# Fitting a minibinder to the chaperone TorD

How does a small protein grip a surface that is oily in some places and polar in others? This site mixes leucines and aromatic rings, which favor burial, with charged and amide groups, which need new partners when they give up water. It belongs to the molecular chaperone TorD from Parasutterella.

Target sequence: MVSIKQSEVALNHSSEQCSELFFKTLGLLFLNGPSEENVQLLTLGLENCRQCGLISQAEYEELSEQLDLQALGRDYGSLFCLGSSSLSLYESVWLTGLAMQEPRDELRKILRACSLKPNTNSNEPEDHLGFIYYCVGMLLEKRRGADGDLRESEDMSPLKETVSHLKWTRLLAGAISDRHAGNFYSNIVSIANRLANETINKND

Starting binder: MTIEELEAKLNLIEFMILLERFSFQLEINLGPVDDDDDDPDAYERLKERTERRIFALQKEYEELEEELERAEEEEEEEEEEE

Backbone model:
């Protein structure tokens, strides 16, 4: 029987770096859909998060059981891509009460803060969940810094703003669960929401 | 480092290398950061940065592989000693 704490003692990378890598992986997943490459990244990323203590052993086991490319592909298609009842991955569609403030404009500024240009050659608007996740990862990387500084100035505005653009995902996770109880995408979106909020929590 | 710690670090570096490659594909589809001055070399700079990051990770991977081999040899020598 292997102790769940043995891996945590053996690891030398920070939980913040684990979060960075995880959010970039989720960004790629939602922007590109599941693929052999994304399943490989998810496998490594979930194990990394378990070793860092970001997810529990139970969460790791449930998510790992769900890493089947065919199932992930069918669910991605049926939940997000096909039919009039598909669920939107765009924040603006979920935020009918924010019509006066366009999330795409805010996310364009965030992309530039990440050294990324708004994509004029793509049909994916900047408020797509995958871009928001990827930006969290990029901003965590910038906070980690080139010199290894874990924190920069007190101004955490770009990261906090980007995380604020994930609030609607609680509704998304609920809607997924209503259609497919215990589904991978509901589980992963819920965990991502928790982890994103932890990155801006000052109790640390 | 113990053998377990070395193996965990090697797995992490493998993850980081794969992630760098797939992240590069996303970033070129978004376009390089060049709208402030129309920098014609922005794509090439992104490519070179990615290649440097991967090269550094590959070098670290190779160094840790050598360290793992030495640790495994030391464990074998201890098993042969009484």
């Amino acid at each position: 029987m292997v102790s769940i704490k043995q891996s945590e003692v053996a690891l030398n990378h920070s939980s913040e770096q684990c979060s960075e890598l995880f959010f970039k992986t989720l960004g790629l997943l939602f922007l590109n859909g599941p693929s052999e490459e994304n399943v490989q990244l998810l496998t490594l990323g979930l194990e990394n998060c378990r070793q860092c203590g970001l997810i529990s052993q139970a969460e790791y086991e449930e998510l790992s059981e769900q890493l089947d490319l065919q199932a992930l592909g069918r669910d991605y298609g049926s939940l997000f891509c096909l039919g009039s009842s598909s669920l939107s991955l765009y924040e603006s569609v979920w935020l009918t009460g924010l019509a006066m403030q366009e999330p795409r404009d805010e996310l364009r500024k965030i992309l530039r803060a990440c050294s990324l240009k708004p994509n004029t050659n793509s049909n994916e608007p900047e408020d797509h969940l995958g871009f928001i996740y990827y930006c969290v990862g990029m901003l965590l990387e910038k906070r980690r810094g080139a010199d290894g500084d874990l924190r920069e100035s007190e101004d955490m505005s770009p990261l906090k703003e980007t995380v604020s653009h994930l609030k609607w995902t609680r509704l998304l996770a609920g809607a997924i669960s209503d259609r497919h109880a215990g589904n991978f995408y509901s589980n992963i979106v819920s965990i991502a929401n928790r982890l994103a909020n932890e990155t801006i929590n000052k109790n640390d | 480092m113990t053998i377990e710690e070395l193996e965990a670090k090697l797995n992490l570096i493998e993850f980081m290398i794969l992630l760098e490659r797939f992240s590069f594909q996303l970033e070129i589809n978004l376009g390089p950061v060049d709208d402030d001055d129309d920098d014609p070399d922005a794509y090439e700079r992104l490519k070179e940065r990615t290649e440097r990051r991967i090269f550094a990770l590959q070098k670290e991977y190779e160094e840790l592989e050598e360290e793992l081999e030495r640790a495994e040899e030391e464990e074998e020598e201890e098993e042969e000693e009484e």

Every structure and every effect on binding here is computed, and none is measured.

The 82-residue binder has two helices joined by a loop. On the first helix, F15 lies among TorD's L21, L41 and L44, L26 meets TorD's L28, L31 and Y134, and S23 and E27 hydrogen-bond to that tyrosine. Each step is compared with the reference, the best design so far.

## Step 1: L19F and V33S

Will L19F and V33S let the binder engage the target more strongly?

Result: No, about as strongly, by prediction. The reference stays.

On the first helix, F19 keeps the leucine's contacts with TorD's L21, K24 and L41 and also reaches L28 and Y134. In the loop, S33 gives up TorD's L116 and only grazes S115. The binder shifts and its S23 loses the bond to TorD's Y134, so gains and losses may cancel.

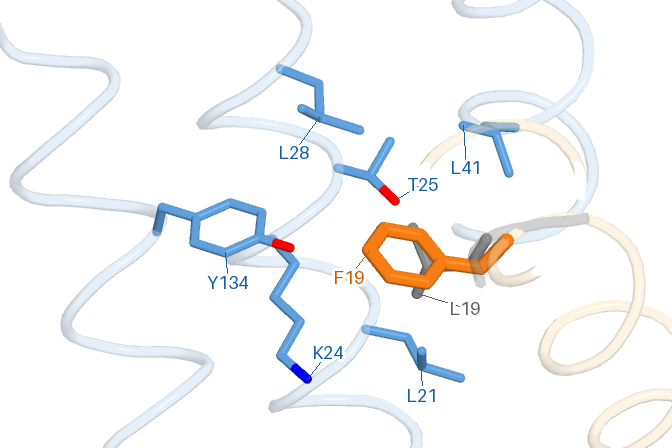
L19F beside TorD's L21, K24, L28, L41 and Y134, with the old side chain gray, the new one orange and target residues blue. Dashes in these pictures mark polar contacts in a single prediction; a bond that most other predictions lack is treated as absent in the text.

## Step 2: F22H and D34W

So if I introduce F22H and D34W, does binding go down?

Result: No, predicted binding holds steady. Neither mutation is kept.

On the first helix, H22 meets TorD's E37 and L41 as phenylalanine does, suggesting that a polar ring is tolerated. Loop position 34 merely trades a glancing contact with TorD's K117 for others with N119 and T120.

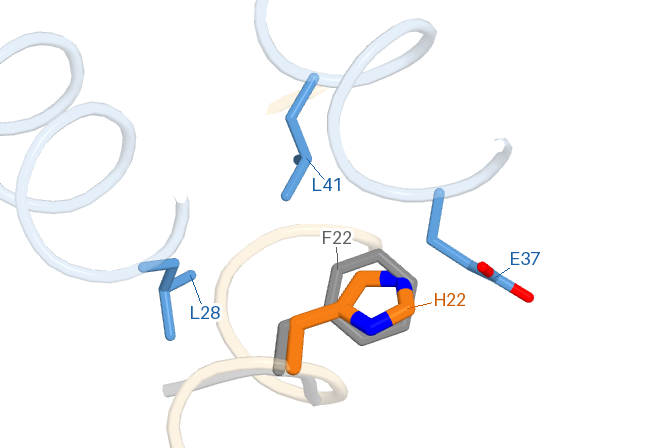
F22H beside TorD's L28, E37 and L41.

## Step 3: V33L and D35Q

Is the effect of V33L and D35Q on affinity positive, negative, or null?

Result: Null, as computed. The reference stands.

In the loop, the longer L33 extends beyond TorD's L116 to R112 and S115, while Q35 loses the aspartate's faint contact with TorD's K117. Touching more surface brings no evident net benefit.

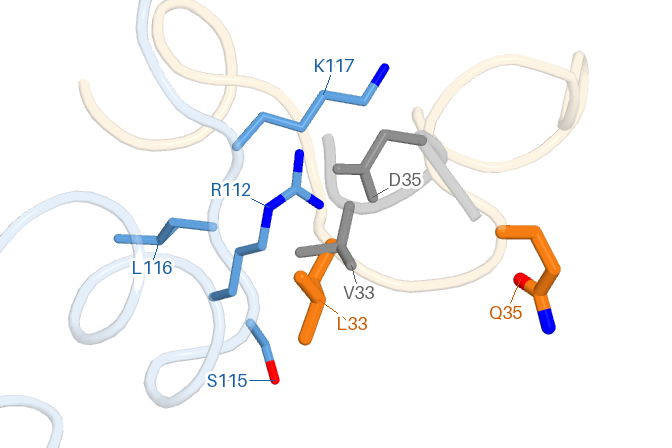
V33L and D35Q near TorD's R112, S115, L116 and K117.

## Step 4: A8M and L19V

Will A8M and L19V let the binder engage TorD more strongly?

Result: Yes, more strongly in the model. Both enter the reference.

Both sit on the first helix. A8 has no steady partner, whereas the long methionine reaches TorD's Q51. The smaller V19 keeps TorD's L21 and K24 but releases L41. Binder N11 gains a hydrogen bond to TorD's E47, and binder L12 and E14 settle against TorD's N48 and L44. The helix may seat better, though neither mutation can claim the credit alone.

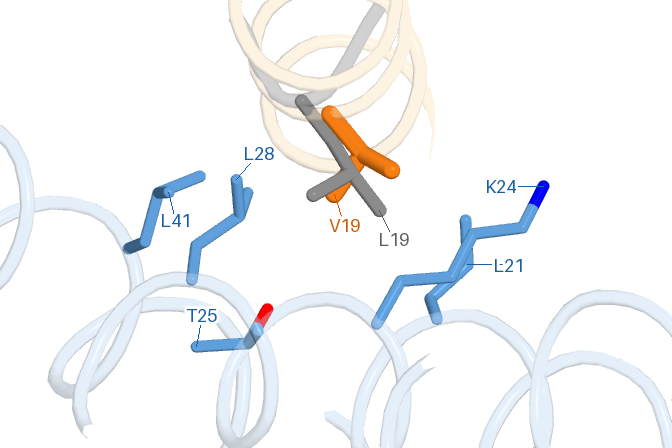
L19V beside TorD's L21, K24 and L41.

## Step 5: N11D and L12V

So if I introduce N11D and L12V, does binding go down?

Result: Yes, it is predicted to drop. Both are discarded.

On the first helix, D11 loses the asparagine's hydrogen bond to TorD's E47, plausibly because a carboxylate cannot donate that bond and repels glutamate. The shorter V12 retains TorD's H13 but loses N48. Either change could contribute.

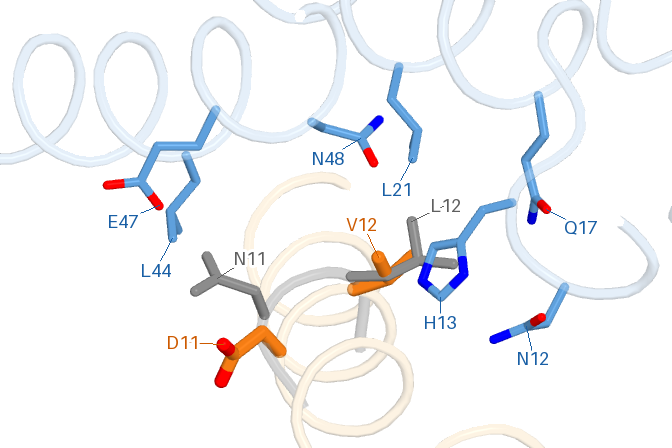
N11D and L12V near TorD's H13, L44, E47 and N48.

## Step 6: E4D and L12V

Is the effect of E4D and L12V on affinity positive, negative, or null?

Result: Negative, by prediction. The reference is unchanged.

Position 4, early in the first helix, has no lasting contact either way. V12 loses TorD's H13 and only brushes N48, and binder N11 loses its bond to TorD's E47. Valine is common to this setback and the previous one, suggesting that leucine's reach matters.

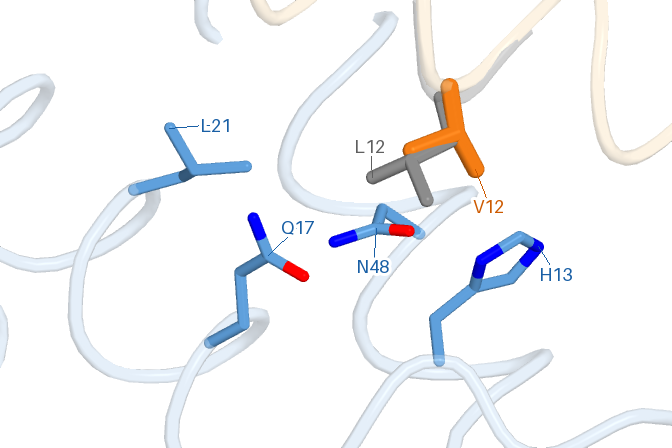
L12V among TorD's H13, Q17, L21 and N48.

## Step 7: S23N and L26M

Will S23N and L26M let the binder engage the target more strongly?

Result: No, less strongly, as modelled. Neither is kept.

Late in the first helix, N23 still hydrogen-bonds to TorD's Y134 but no longer nestles against it. M26 exchanges TorD's L28 for F131. Binder E27 also loses its bond to Y134 and its contact with TorD's L116, so the pair seems to disturb a close fit around the tyrosine.

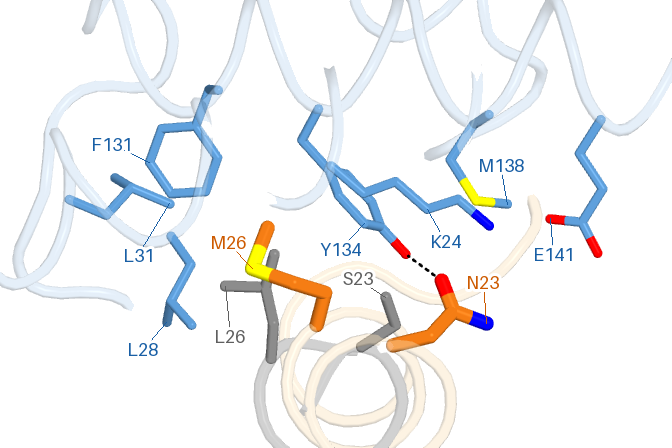
S23N and L26M near TorD's L28, L31, F131 and Y134.

## Step 8: E5F and P32Q

So if I introduce E5F and P32Q, does binding go down?

Result: No, computed binding holds steady. The reference stays.

On the first helix, F5 just skims TorD's A10, where glutamate has no partner. Loop position 32 moves its light touch from TorD's K117 to S115 and L116. Neither new side chain appears to bury much surface.

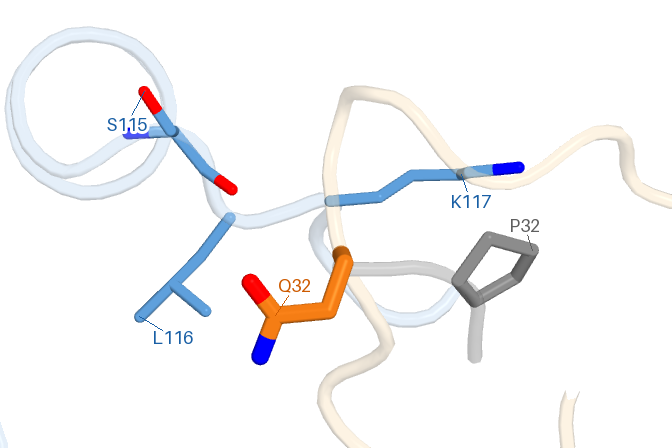
P32Q beside TorD's S115, L116 and K117.

## Step 9: F15M and L26I

Is the effect of F15M and L26I on affinity positive, negative, or null?

Result: Negative in the prediction. Both are dropped.

M15 keeps TorD's L21, L44 and G45 but loses L41 and N48. I26 holds only TorD's L28, losing L31 and Y134. Both first-helix positions remain hydrophobic, so shape is the likely issue: methionine lacks the broad ring, and isoleucine branches closer to the backbone.

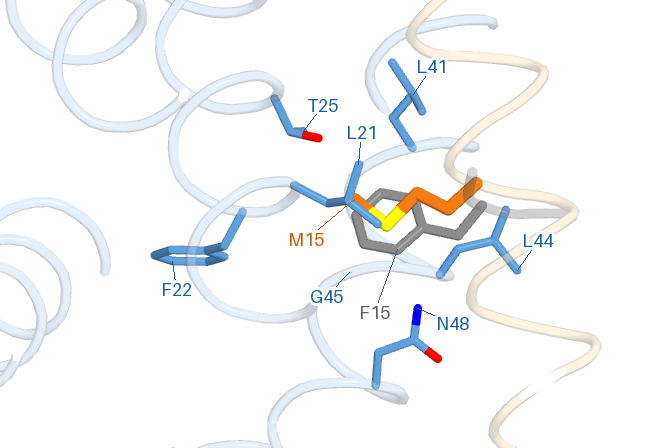
F15M among TorD's L21, L41, L44, G45 and N48.

## Step 10: K9L and F22Y

Will K9L and F22Y let the binder engage TorD more strongly?

Result: Yes, it is expected to engage more strongly. Both join the reference.

On the first helix, L9 loses the lysine's contact with TorD's H13. Y22 stays against TorD's E37 and L41 but leaves L28 in this model. A hydroxyl could suit the acidic neighbor, but the contacts do not explain the gain.

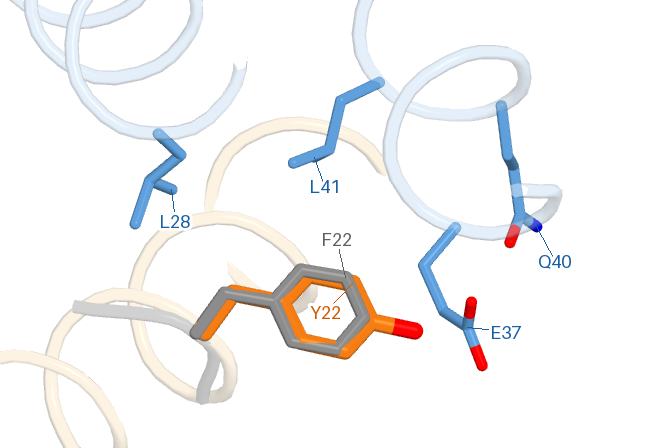
F22Y beside TorD's L28, E37, Q40 and L41.

## Step 11: N29P and G31L

So if I introduce N29P and G31L, does binding go down?

Result: No, predicted binding goes up. Both are carried forward.

In the old loop, N29 has no steady partner and G31 grazes TorD's K117. Now P29 rests against TorD's N121 and S122, and the backbones of binder I28, P29 and L31 hydrogen-bond to TorD's N119. Binder L30 pairs backbone to backbone with TorD's K117. Adding proline and removing glycine both restrict a chain, which may hold the loop in a shape suited to these bonds.

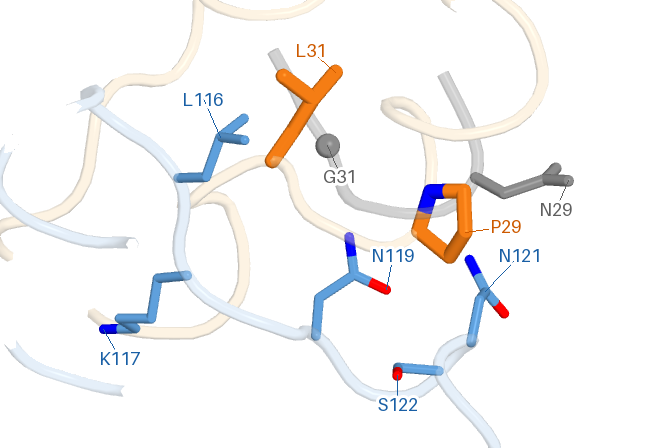
N29P and G31L near TorD's K117, N119, N121 and S122.

## Step 12: Q25K and P32E

Is the effect of Q25K and P32E on affinity positive, negative, or null?

Result: Negative, as computed. The reference stands.

On the first helix, K25 forms a salt bridge with TorD's E37, where glutamine has no partner. In the loop, E32 leans on TorD's L116, replacing proline's faint contacts with S115 and K117. However, binder L26 loses TorD's L31 and Y134, which may outweigh the new ion pair.

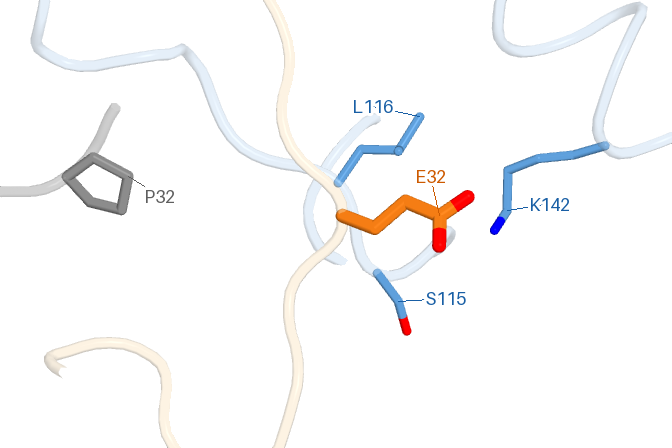
P32E near TorD's S115, L116 and K142, with the old binder laid onto the new pose.

## Step 13: L18A and Y43E

Will L18A and Y43E let the binder engage the target more strongly?

Result: No, less strongly, by prediction. Neither is kept.

On the first helix, A18 loses leucine's contact with TorD's Q40 and scarcely reaches L41 and L44. Position 43, on the second helix, has no steady partner either way. The binder shifts and its F15 loses TorD's L41, so L18 may help brace the helix.

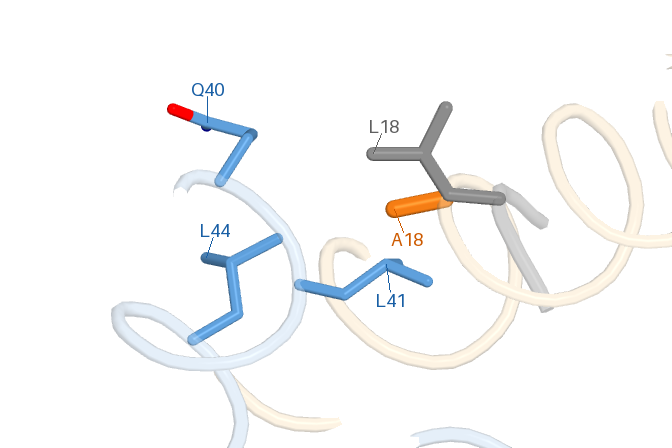
L18A beside TorD's Q40, L41 and L44.

## Step 14: P32E and Y43E

So if I introduce P32E and Y43E, does binding go down?

Result: Yes, it drops in the model. Both are discarded.

Loop residue E32 brushes TorD's S115 and L116, and second-helix E43 now grazes TorD's N121. The binder moves, and its L26 again loses TorD's L31 and Y134. Glutamine at 32 is tolerated in step 8, so the trouble may be the added charge, or the remodelled loop may now depend on proline.

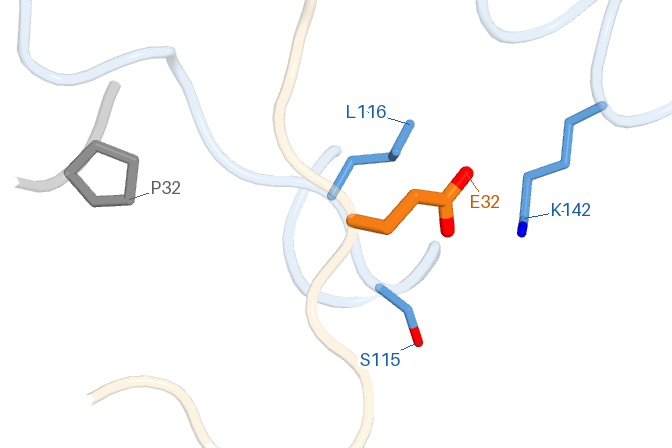
P32E beside TorD's S115, L116 and K142, with the old binder superimposed on the new pose.

## Step 15: M1L and S23L

Is the effect of M1L and S23L on affinity positive, negative, or null?

Result: Negative, and the predicted loss is large. The reference stays.

At the binder's tip, L1 gains a contact with TorD's S7. On the first helix, L23 touches TorD's K24, L28 and Y134 but cannot make serine's hydrogen bond, and binder L26 loses TorD's L31 and Y134. Bulk at 23 is the likelier cause, which also fits the setback with asparagine, although neither is tested alone.

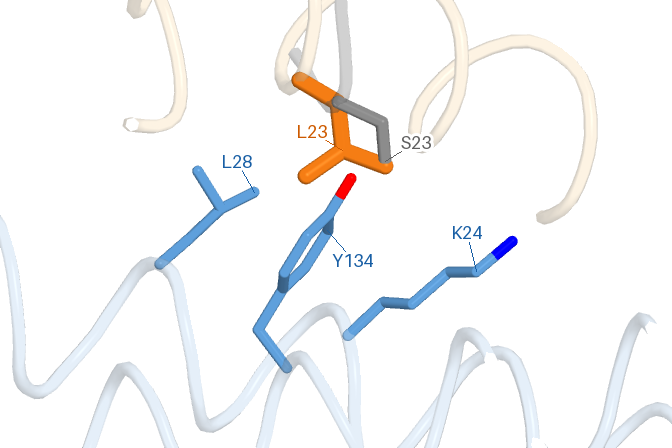
S23L beside TorD's K24, L28 and Y134.

## Step 16: N11S and E74R

Will N11S and E74R let the binder engage TorD more strongly?

Result: No, about as strongly, as modelled. Neither is adopted.

By now first-helix N11 only skims TorD's L44, E47 and N48. Serine makes a hydrogen bond to N48, perhaps worth little against competing water. Position 74, on the second helix, has no steady contact with either charge.

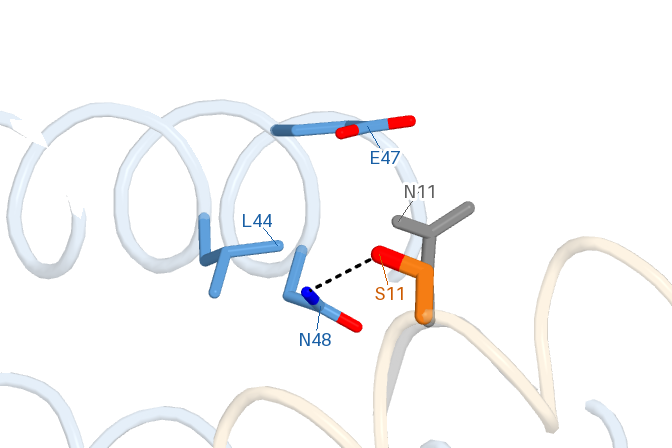
N11S near TorD's L44, E47 and N48.

## The design with A8M, K9L, L19V, F22Y, N29P and G31L

The best design is the reference from step 11, predicted to bind far better than the start, with a confidently modelled interface.

Final binder: MTIEELEMLLNLIEFMILVERYSFQLEIPLLPVDDDDDDPDAYERLKERTERRIFALQKEYEELEEELERAEEEEEEEEEEE

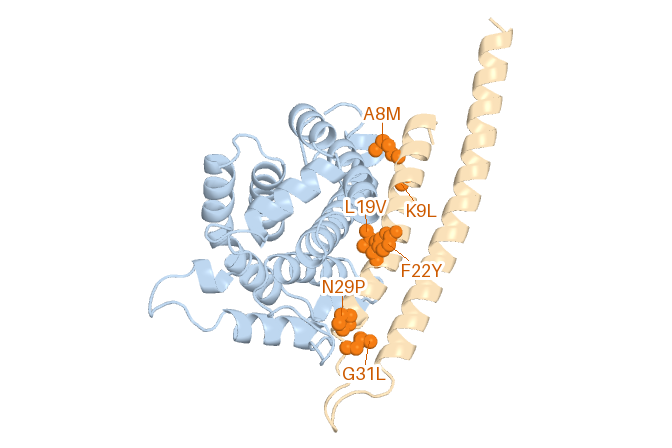
The final complex, with TorD pale blue, the binder pale orange and side chains that differ from the start as orange spheres.

So what does TorD want from a binder? The predictions favor a helix with well-shaped hydrophobic anchors: phenylalanine at 15 among TorD's L21, L41 and L44, and leucine at 26 against TorD's L28, L31 and Y134. Beside that tyrosine, they favor a small serine at 23 and a hydrogen-bonding glutamate at 27. Binder M8, L12, L18, V19 and Y22 fill out this face. Beyond the helix, they favor a loop with P29 and L31 whose backbone bonds to TorD's K117 and N119. Binder D35 and D38 add salt bridges to TorD's K117, as binder R53 does to TorD's E141.

Because the mutations come in pairs, individual preferences remain inferences. Still, the predictions argue against bulk at binder position 23, shorter side chains at 12 and 18, reshaped anchors at 15 and 26, and new acids at 11, 32 or 43, and against gaining a peripheral contact at the cost of unseating L26.